A nanobody against the helical surface of an HPt domain

The surface covered by the nanobody was formed almost entirely by helices and mixed hydrophobic side chains with polar and charged ones. It belonged to the target, an HPt domain-containing protein from Gammaproteobacteria. All structures and binding outcomes described here were predictions, with no experimental measurement behind them.

Target sequence: MNMARLNMSQIDELKDLMEEAFADLVETYISDCEEKITRLRAAIEASDAPLSAEISHSLKGSSANICAEDLSDLFKAIEDQARLDNLSQMPQPFSDVQDEYQRVKGALQNLL

Starting nanobody: EVQLVESGGGLVQAGGSLRLSCVASGIDVDELLIAWYRQPPGNERDWVATIVLQHPSYADSVKGRFTVSRDNAKNTLYLQMNSLEPEDTATYYCWDLRRKIWGQGTLVTVSS

Predicted starting complex, target first:
């Protein structure tokens, strides 16, 4: 279960629809996700709740678009806590995000 | 609950243009894995276009004539249809690939 980082039924349908553009989609996601995770960490460390909510919202959406449902849910949890200005509880949820992202990245790269 | 509502259909002469809208409710459109389909009279539904992140993909029959886009602020997926042909006559639907939800459809009729 933890090794299934993607919804495989959905990702297979997405690969069929995107054809040769699928590799570009994956590369775009990985590049954007890594940049935004770095920015999210910095925003949390700076106690910037509005920025933390904004970045996590964007990551939630892009992760859902690449069929990474568990990762998207983790970003939603961070977004929800940031909107409540509860950044003091972020170290564990952010660590969970980093772990799940690495699993998602590996899964996506194996599909290329 | 997620709902998709299409609009913008109508009667248009060959060579004309229409813009279809698909408004999402119950979820942000940037979290949807969403596509346009169409059903010609008496036929099955055919995929038309999808956009994932910023990567559009199109059926061969509409490439160069149709443009799909997303407006996150309006929670709307668009389909800009140019150079319409009688063969484009169909009911157009948006489809949530993840939840298997169709909109109600909007009828496009292209007269010669």
């Amino acid at each position: 279960m933890n090794m299934a980082r993607l919804n495989m039924s959905q990702i297979d349908e997405l690969k069929d629809l995107m054809e040769e553009a699928f590799a570009d989609l994956v590369e775009t996601y990985i590049s954007d996700c890594e940049e935004k995770i770095t920015r999210l960490r910095a925003a949390i460390e700076a106690s910037d709740a509005p920025l933390s909510a904004e970045i996590s919202h964007s990551l939630k959406g892009s992760s859902a678009n690449i069929c990474a449902e568990d990762l998207s849910d983790l970003f939603k949890a961070i977004e929800d806590q940031a909107r409540l200005d509860n950044l003091s509880q972020m170290p564990q949820p952010f660590s969970d995000v980093q772990d799940e992202y690495q699993r998602v990245k590996g899964a996506l790269q194996n599909l290329l | 609950e997620v709902q998709l509502v299409e609009s913008g259909g109508g009667l248009v002469q060959a060579g004309g243009s229409l813009r279809l809208s698909c408004v999402a409710s119950g979820i942000d459109v940037d979290e949807l894995l969403i596509a346009w389909y169409r059903q010609p009279p008496g036929n099955e539904r055919d995929w038309v276009a999808t956009i994932v992140l910023q990567h559009p993909s199109y059926a061969d029959s509409v490439k160069g004539r149709f443009t799909v886009s997303r407006d996150n602020a309006k929670n709307t997926l668009y389909l800009q249809m140019n150079s319409l042909e009688p063969e484009d006559t169909a009911t157009y639907y948006c489809w949530d690939l993840r939840r298997k939800i169709w909109g109600q459809g909007t009828l496009v009729t292209v007269s010669s």

Residues were numbered sequentially along each chain, without an antibody numbering scheme. In the starting model, binder CDR1 met target His57, Lys60 and Asn65, CDR2 covered a patch including target Leu14, Met18, Leu25 and Tyr29, and CDR3 lay against target Gln10 and Glu13. Each candidate carried substitutions in the nanobody and was compared with the parent, the best design up to that point.

1. Asp30Thr/Leu53Thr was predicted to destabilize the complex severely. In the parent, Asp30 of CDR1 hydrogen-bonded to target His57, and Leu53 of CDR2 rested against target Leu25, Tyr29, Ser62 and Asn65. The candidate could not be placed reliably. A shorter, polar threonine plausibly covered the leucine's site poorly, although either substitution could have contributed.

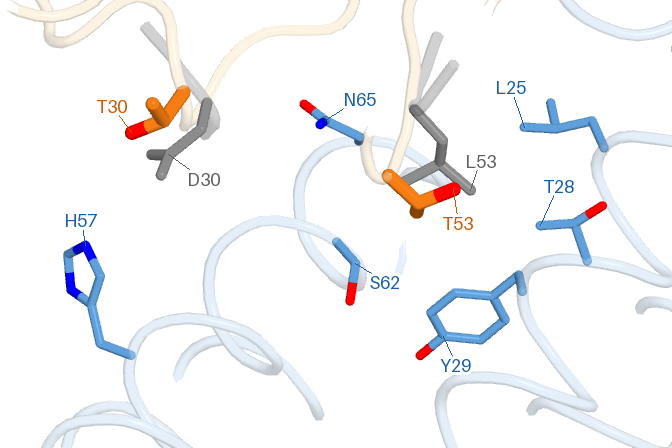
Leu53Thr/Asp30Thr near target Leu25, Tyr29, His57 and Asn65, with old side chains in gray, new ones in orange and target residues in blue. The close-ups each come from a single predicted structure, whose polar contacts are dashed; the description keeps to bonds found in a majority of the models.

2. Asp30Phe/Val52Leu scored far below the parent. Val52 of CDR2 had sat against target Leu14, Leu25 and Asn65, where a longer leucine may have lacked room, and phenylalanine could not reproduce the side-chain hydrogen bond of Asp30. No dependable binding mode emerged to test either idea.

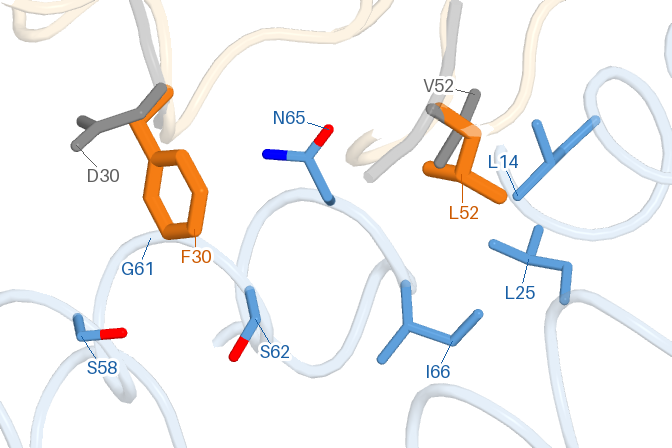
Val52Leu/Asp30Phe laid onto the parent's pose, near target Leu14, Leu25, Ser62 and Asn65.

3. With Asp30Asn/Leu53Pro, computed binding went down sharply. The position of the nanobody again became uncertain. Asparagine removed the charge beside target His57, while proline constrains the backbone and would be unlikely to reach as far as leucine toward target Leu25 and Tyr29.

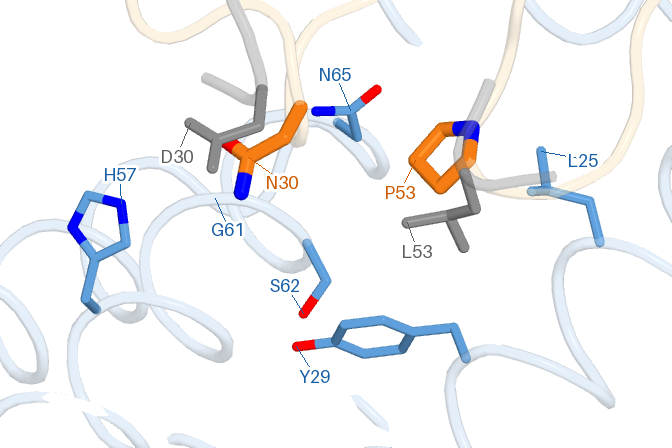
Leu53Pro/Asp30Asn superimposed on the parent's pose, near target Leu25, Tyr29, His57 and Asn65.

4. Val52Tyr/His55Trp was predicted to be strongly deleterious. His55 of CDR2 had lain along target Asp24, Leu25 and Thr28, hydrogen-bonding to the threonine. Two bulky aromatic side chains may have crowded the area around target Leu25, but the modelled arrangement was too uncertain to show this.

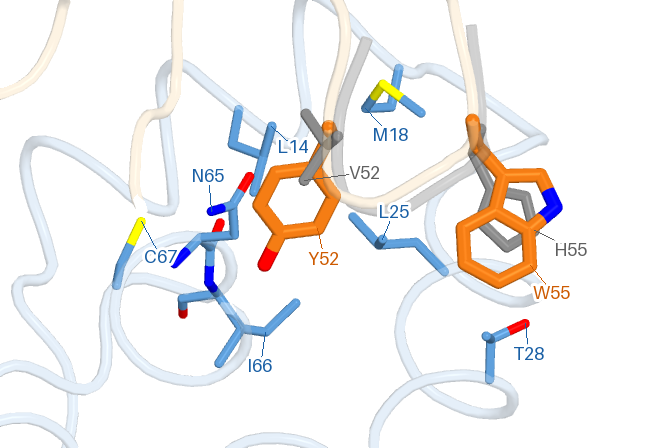
Val52Tyr/His55Trp laid onto the parent's pose, near target Leu14, Met18, Leu25 and Thr28.

5. Val52Ala/His55Val was predicted to stabilize the complex greatly, and became the parent. Ala52 retained contact only with target Leu25, while Val55 gave up the hydrogen bond to target Thr28 and nestled against Met18, Leu25 and Thr28. Binder Leu33 and Thr50 newly reached target Leu14 and Met18, respectively, and the backbone of binder Leu32 bonded to target Asn65. The smaller pair probably let the loops settle more closely onto the hydrophobic patch.

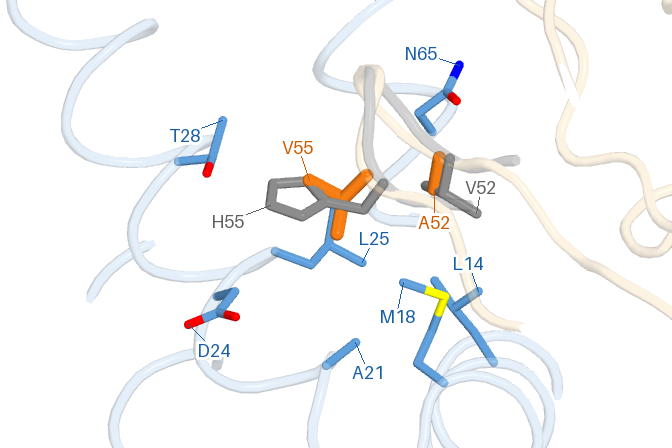
His55Val/Val52Ala beside target Leu14, Met18, Leu25 and Thr28.

6. Asp30Thr/Arg98Asn was predicted to be neutral, and the parent was retained. Thr30 preserved the backbone hydrogen bond to target Asn65. In CDR3, Asn98 still touched target Gln10 but lacked the backbone bond that Arg98 had made to it. The tolerance of Thr30 here cast suspicion on Leu53Thr in candidate 1, although the parents differed.

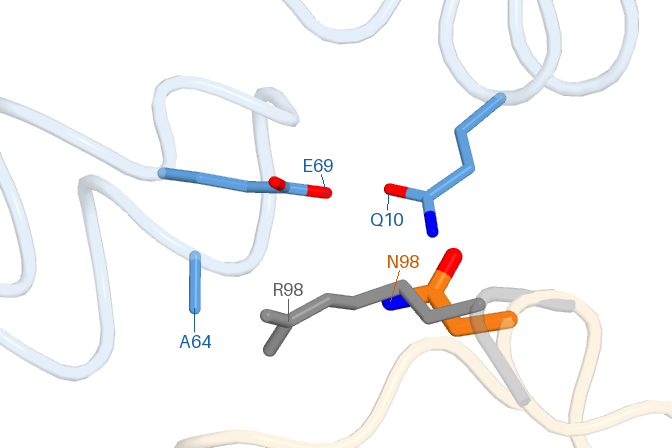
Arg98Asn near target Gln10, Ala64 and Glu69.

7. Predicted affinity increased with Leu33Ile/Arg98Gln, and both substitutions were carried forward. Ile33 of CDR1 kept the contact with target Leu14 and added Asn65. Gln98 preserved the interactions with target Gln10 and also hydrogen-bonded to the backbone of target Ala64, which its length and amide group may have suited. Binder Ala52 and Leu97 gained target Leu14, and Trp95 gained target Glu13, although the links from binder Leu32 and Thr50 faded.

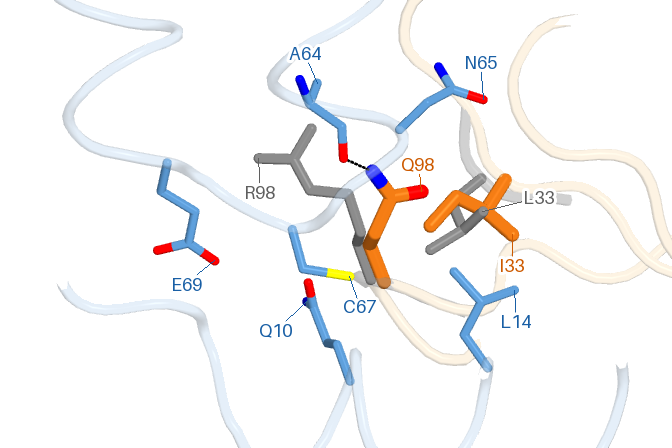
Arg98Gln/Leu33Ile among target Gln10, Leu14, Ala64 and Asn65.

8. Leu32Ser/Pro56Tyr scored below the parent. Before and after substitution, CDR1 position 32 only grazed target Asn65, and CDR2 position 56 only grazed target Met18 and Ala21, so direct contacts did not explain the decline. An indirect shift was possible, since amid some gains elsewhere binder Ala52 left target Leu14 and Trp95 left target Glu13.

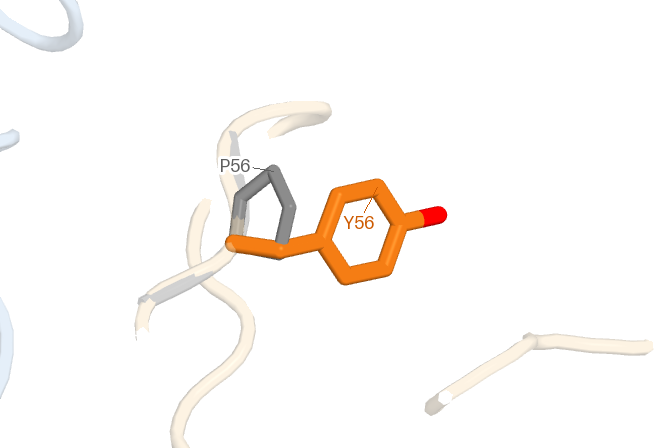
Pro56Tyr, with no target residue close enough to be drawn.

9. Computed binding went down with Thr50Ala/Leu53Val. Ala50 of CDR2 made firmer contact with target Leu17 than the threonine had, but Val53 no longer reached target Ser62. Binder Ser57 also lost its hydrogen bond to the backbone of target Leu17, and Ala52 lost target Leu14. Valine may have been too short for its site.

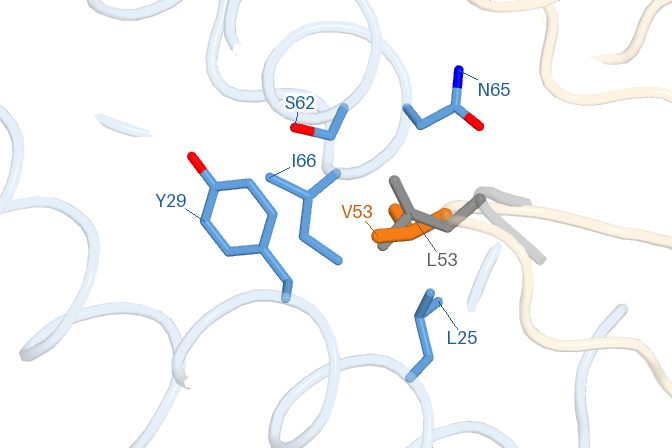
Leu53Val near target Leu25, Tyr29, Ser62 and Asn65.

10. Ala52Val/Leu53Val was predicted to be deleterious. Val52 added target Met18 and Asn65, and Val53 kept all of the leucine's partners, yet binder Ser57, Trp95 and Leu97 each lost an interaction. The larger residue at position 52 may have displaced the nanobody, so that extra local contact came at a cost elsewhere.

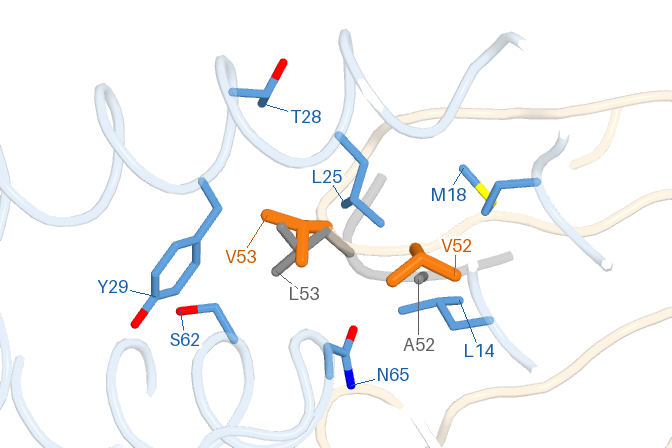
Leu53Val/Ala52Val near target Leu14, Met18, Leu25 and Tyr29.

11. For Glu31Tyr/Leu32Val, predicted affinity decreased. Glu31 of CDR1 had formed a salt bridge with target Lys60, whereas the uncharged tyrosine leaned against target Gly61. Val32 remained as peripheral as the leucine, making the lost charge pair the likelier cause.

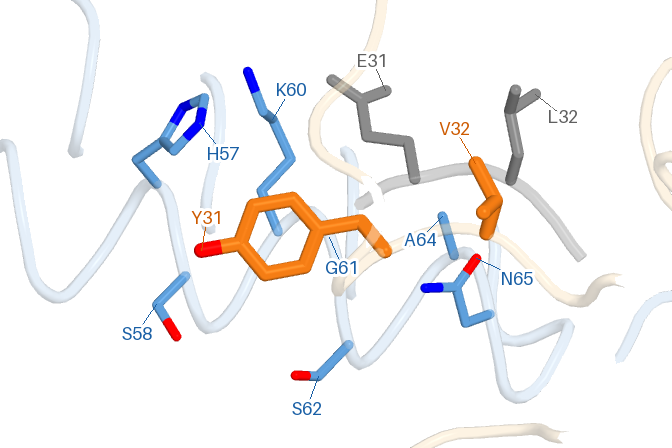
Glu31Tyr/Leu32Val near target Lys60, Gly61 and Asn65.

12. Leu32Thr/Val55Trp was predicted to destabilize the complex markedly. Thr32 stayed at the margin. Trp55 kept target Leu25 and gained Asp24 and Thr28, with a hydrogen bond to the latter, but relinquished Met18. This resembled the arrangement of the original histidine and suggested that a compact fit near target Met18 mattered more than the hydrogen bond.

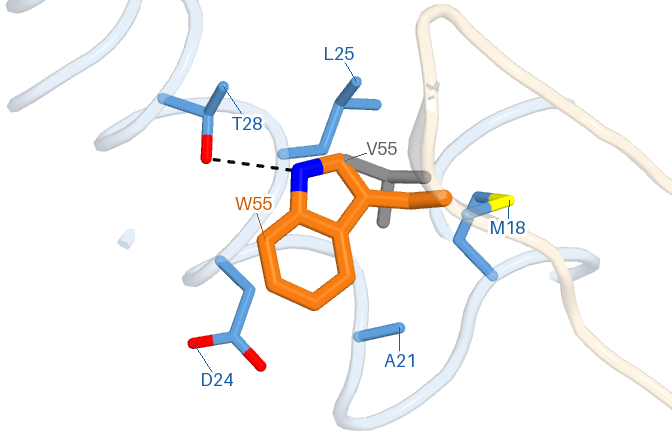
Val55Trp beside target Met18, Asp24, Leu25 and Thr28.

13. Glu31Leu/Gln98Arg scored below the parent. Leu31 still lay against target Lys60 but could not pair with its charge. Arg98 remained hydrogen-bonded to target Gln10, without the glutamine's bond to the backbone of target Ala64. Either polar loss could have accounted for the result.

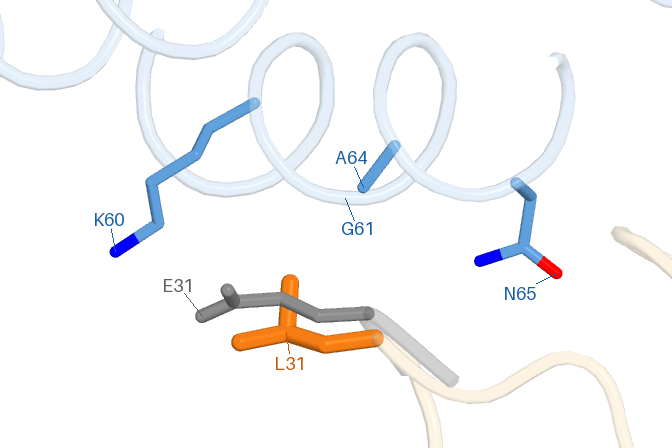
Glu31Leu near target Lys60, Gly61, Ala64 and Asn65.

14. With Ala52Ile/Pro56Asp, computed binding went down. Like valine, Ile52 extended to target Met18 and Asn65, while Asp56 made no lasting contact. Binder Phe-free CDR2 lost the hydrogen bonds from Leu53 to target Asn65 and from Ser57 to target Leu17, and binder Ile33 left target Leu14. Bulk at position 52 again appeared to unsettle neighboring interactions.

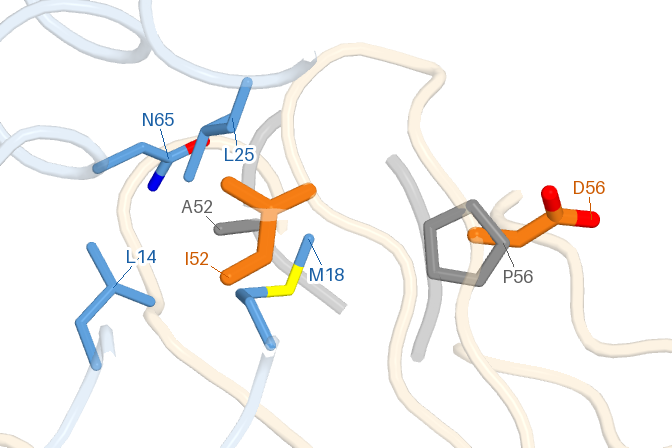
Ala52Ile/Pro56Asp near target Leu14, Met18, Leu25 and Asn65.

15. Leu53Phe/Pro56Ala was predicted to be beneficial, and became the parent. Phe53 kept every contact of the leucine and spread to target Thr28 and Asp32, while binder Gln54 also met Thr28. Ala56 remained at the fringe, and binder Ser57 lost its bond to target Leu17. The broad aromatic ring probably filled the site beside target Tyr29 more completely, although replacing proline could also have relaxed the loop.

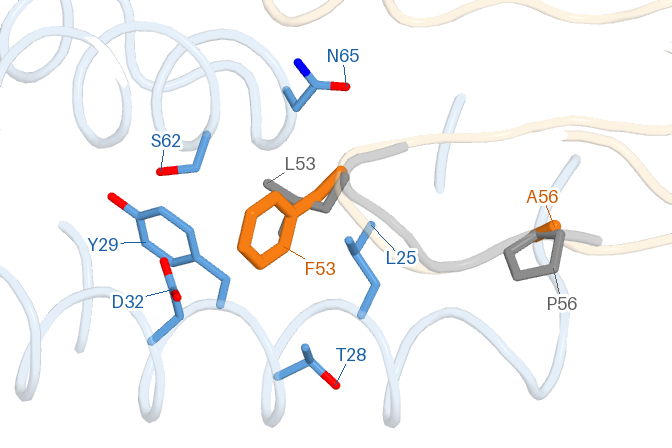
Leu53Phe/Pro56Ala near target Leu25, Thr28, Tyr29 and Asp32.

16. Predicted affinity decreased steeply with Asp28Phe/Leu97Arg. Phe28 of CDR1 pressed against target His57, which the aspartate had only brushed. Arg97 of CDR3 formed a salt bridge with target Glu13 and a bond to the backbone of target Asn65, but abandoned the leucine's contacts with target Gln10 and Leu14. Binder Asp30 lost its hydrogen bonds and Glu31 its salt bridge, so the new interactions seemed to come at the expense of established ones.

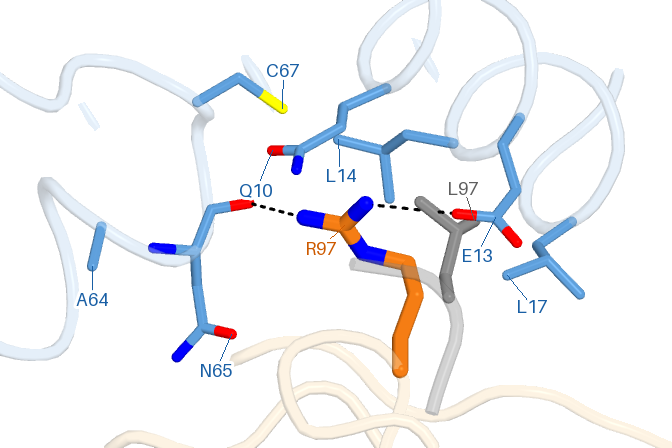
Leu97Arg among target Gln10, Glu13, Leu14 and Asn65.

17. Ala52His/Val55His scored far below the parent. Ala52 had touched target Leu14 and Leu25, and Val55 had touched target Met18, Asp24 and Leu25. With larger, polar rings facing this mostly hydrophobic patch, no trustworthy complex was obtained. The starting design had accommodated His55, which made His52 the stronger suspect.

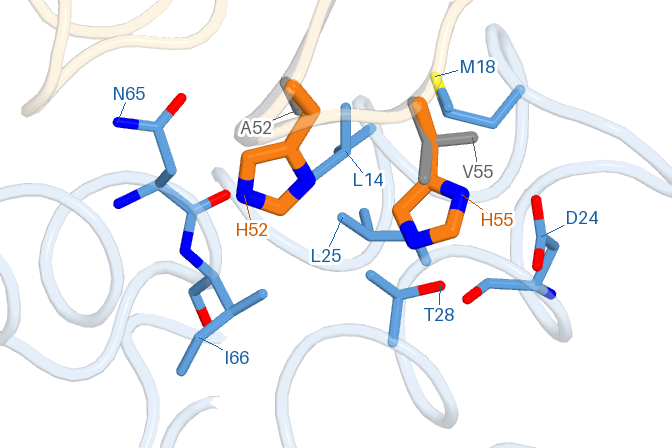
Val55His/Ala52His laid onto the parent's pose, near target Leu14, Met18, Asp24 and Leu25.

18. Phe53Leu/Ser57Asp was predicted to destabilize the complex. Leucine withdrew from target Thr28 and Asp32. In CDR2, Ser57 had hydrogen-bonded to the backbone of target Met18, whereas Asp57 touched Met18 and Ala21 without that bond and brought a negative charge close to target Glu19. Reduced coverage and charge repulsion were both plausible causes.

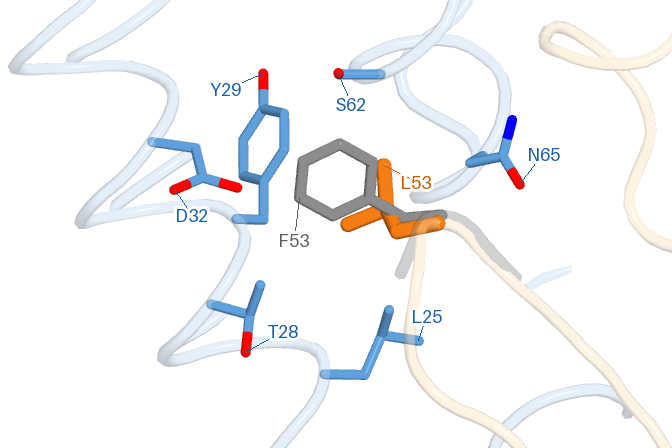
Phe53Leu near target Leu25, Thr28, Tyr29 and Asp32.

19. Computed binding went down substantially with Asp30Ser/Val55Met. Ser30 kept the backbone bond to target Asn65 but lost the bond to target His57. Met55 traded target Met18 for Thr28, and binder Ala52 separated from target Leu14 and Leu25. The longer side chain may have lifted CDR2 off the patch, though its effect was not isolated.

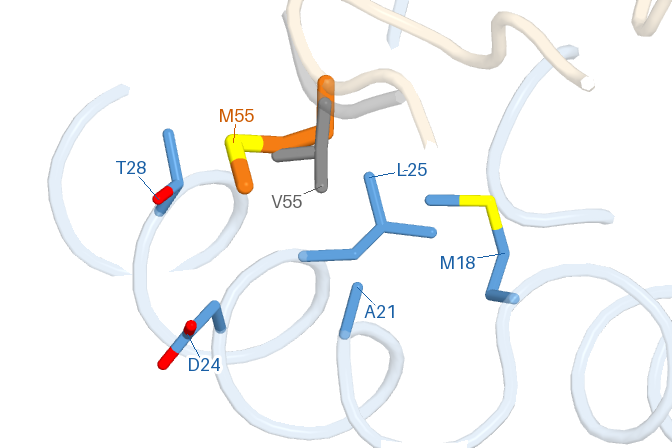
Val55Met beside target Met18, Asp24, Leu25 and Thr28.

The best design overall was candidate 15, which carried Leu33Ile/Val52Ala/Leu53Phe/His55Val/Pro56Ala/Arg98Gln. It scored far above the starting nanobody, and its interface was predicted with confidence.

Final nanobody: EVQLVESGGGLVQAGGSLRLSCVASGIDVDELIIAWYRQPPGNERDWVATIAFQVASYADSVKGRFTVSRDNAKNTLYLQMNSLEPEDTATYYCWDLQRKIWGQGTLVTVSS

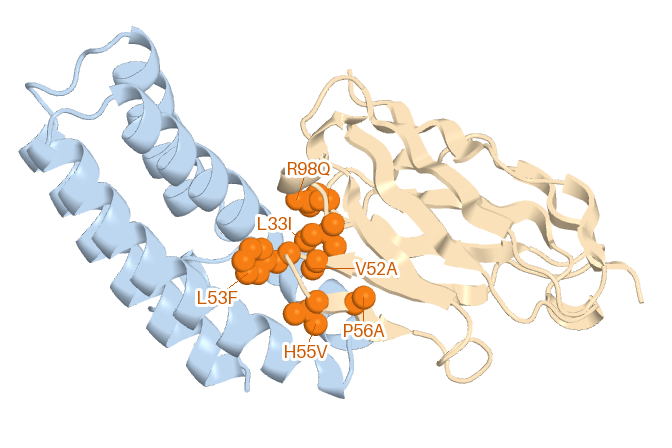
The whole final complex, with the target in pale blue, the binder in pale orange and side chains that differ from the start as orange spheres.

The predictions favored a CDR2 closely fitted to target Leu14, Met18, Leu25 and Tyr29, with tiny alanine at binder position 52, broad phenylalanine at 53 and compact, nonpolar valine at 55. Binder Ile33 and Leu97 completed the cover of target Leu14. Around this core, the favored polar pairings joined binder Asp30 to target His57 and Asn65, Glu31 to target Lys60, Gln98 to target Gln10 and Ala64, Ser57 to the backbone of target Met18, and Lys100 to target Glu13. The framework also contributed, with binder Trp47, Lys63 and Arg70 meeting target Leu17, Glu20 and Asn65, respectively.

Because substitutions were tested in pairs, individual preferences remained inferences. On that basis, the predictions argued against enlarging binder position 52 or 55, shortening 53, removing the negative charge at 31, or placing an acid at 57 or arginine at 97. Additional contacts or hydrogen bonds were not favored when they appeared to disturb the fit of the surrounding interface.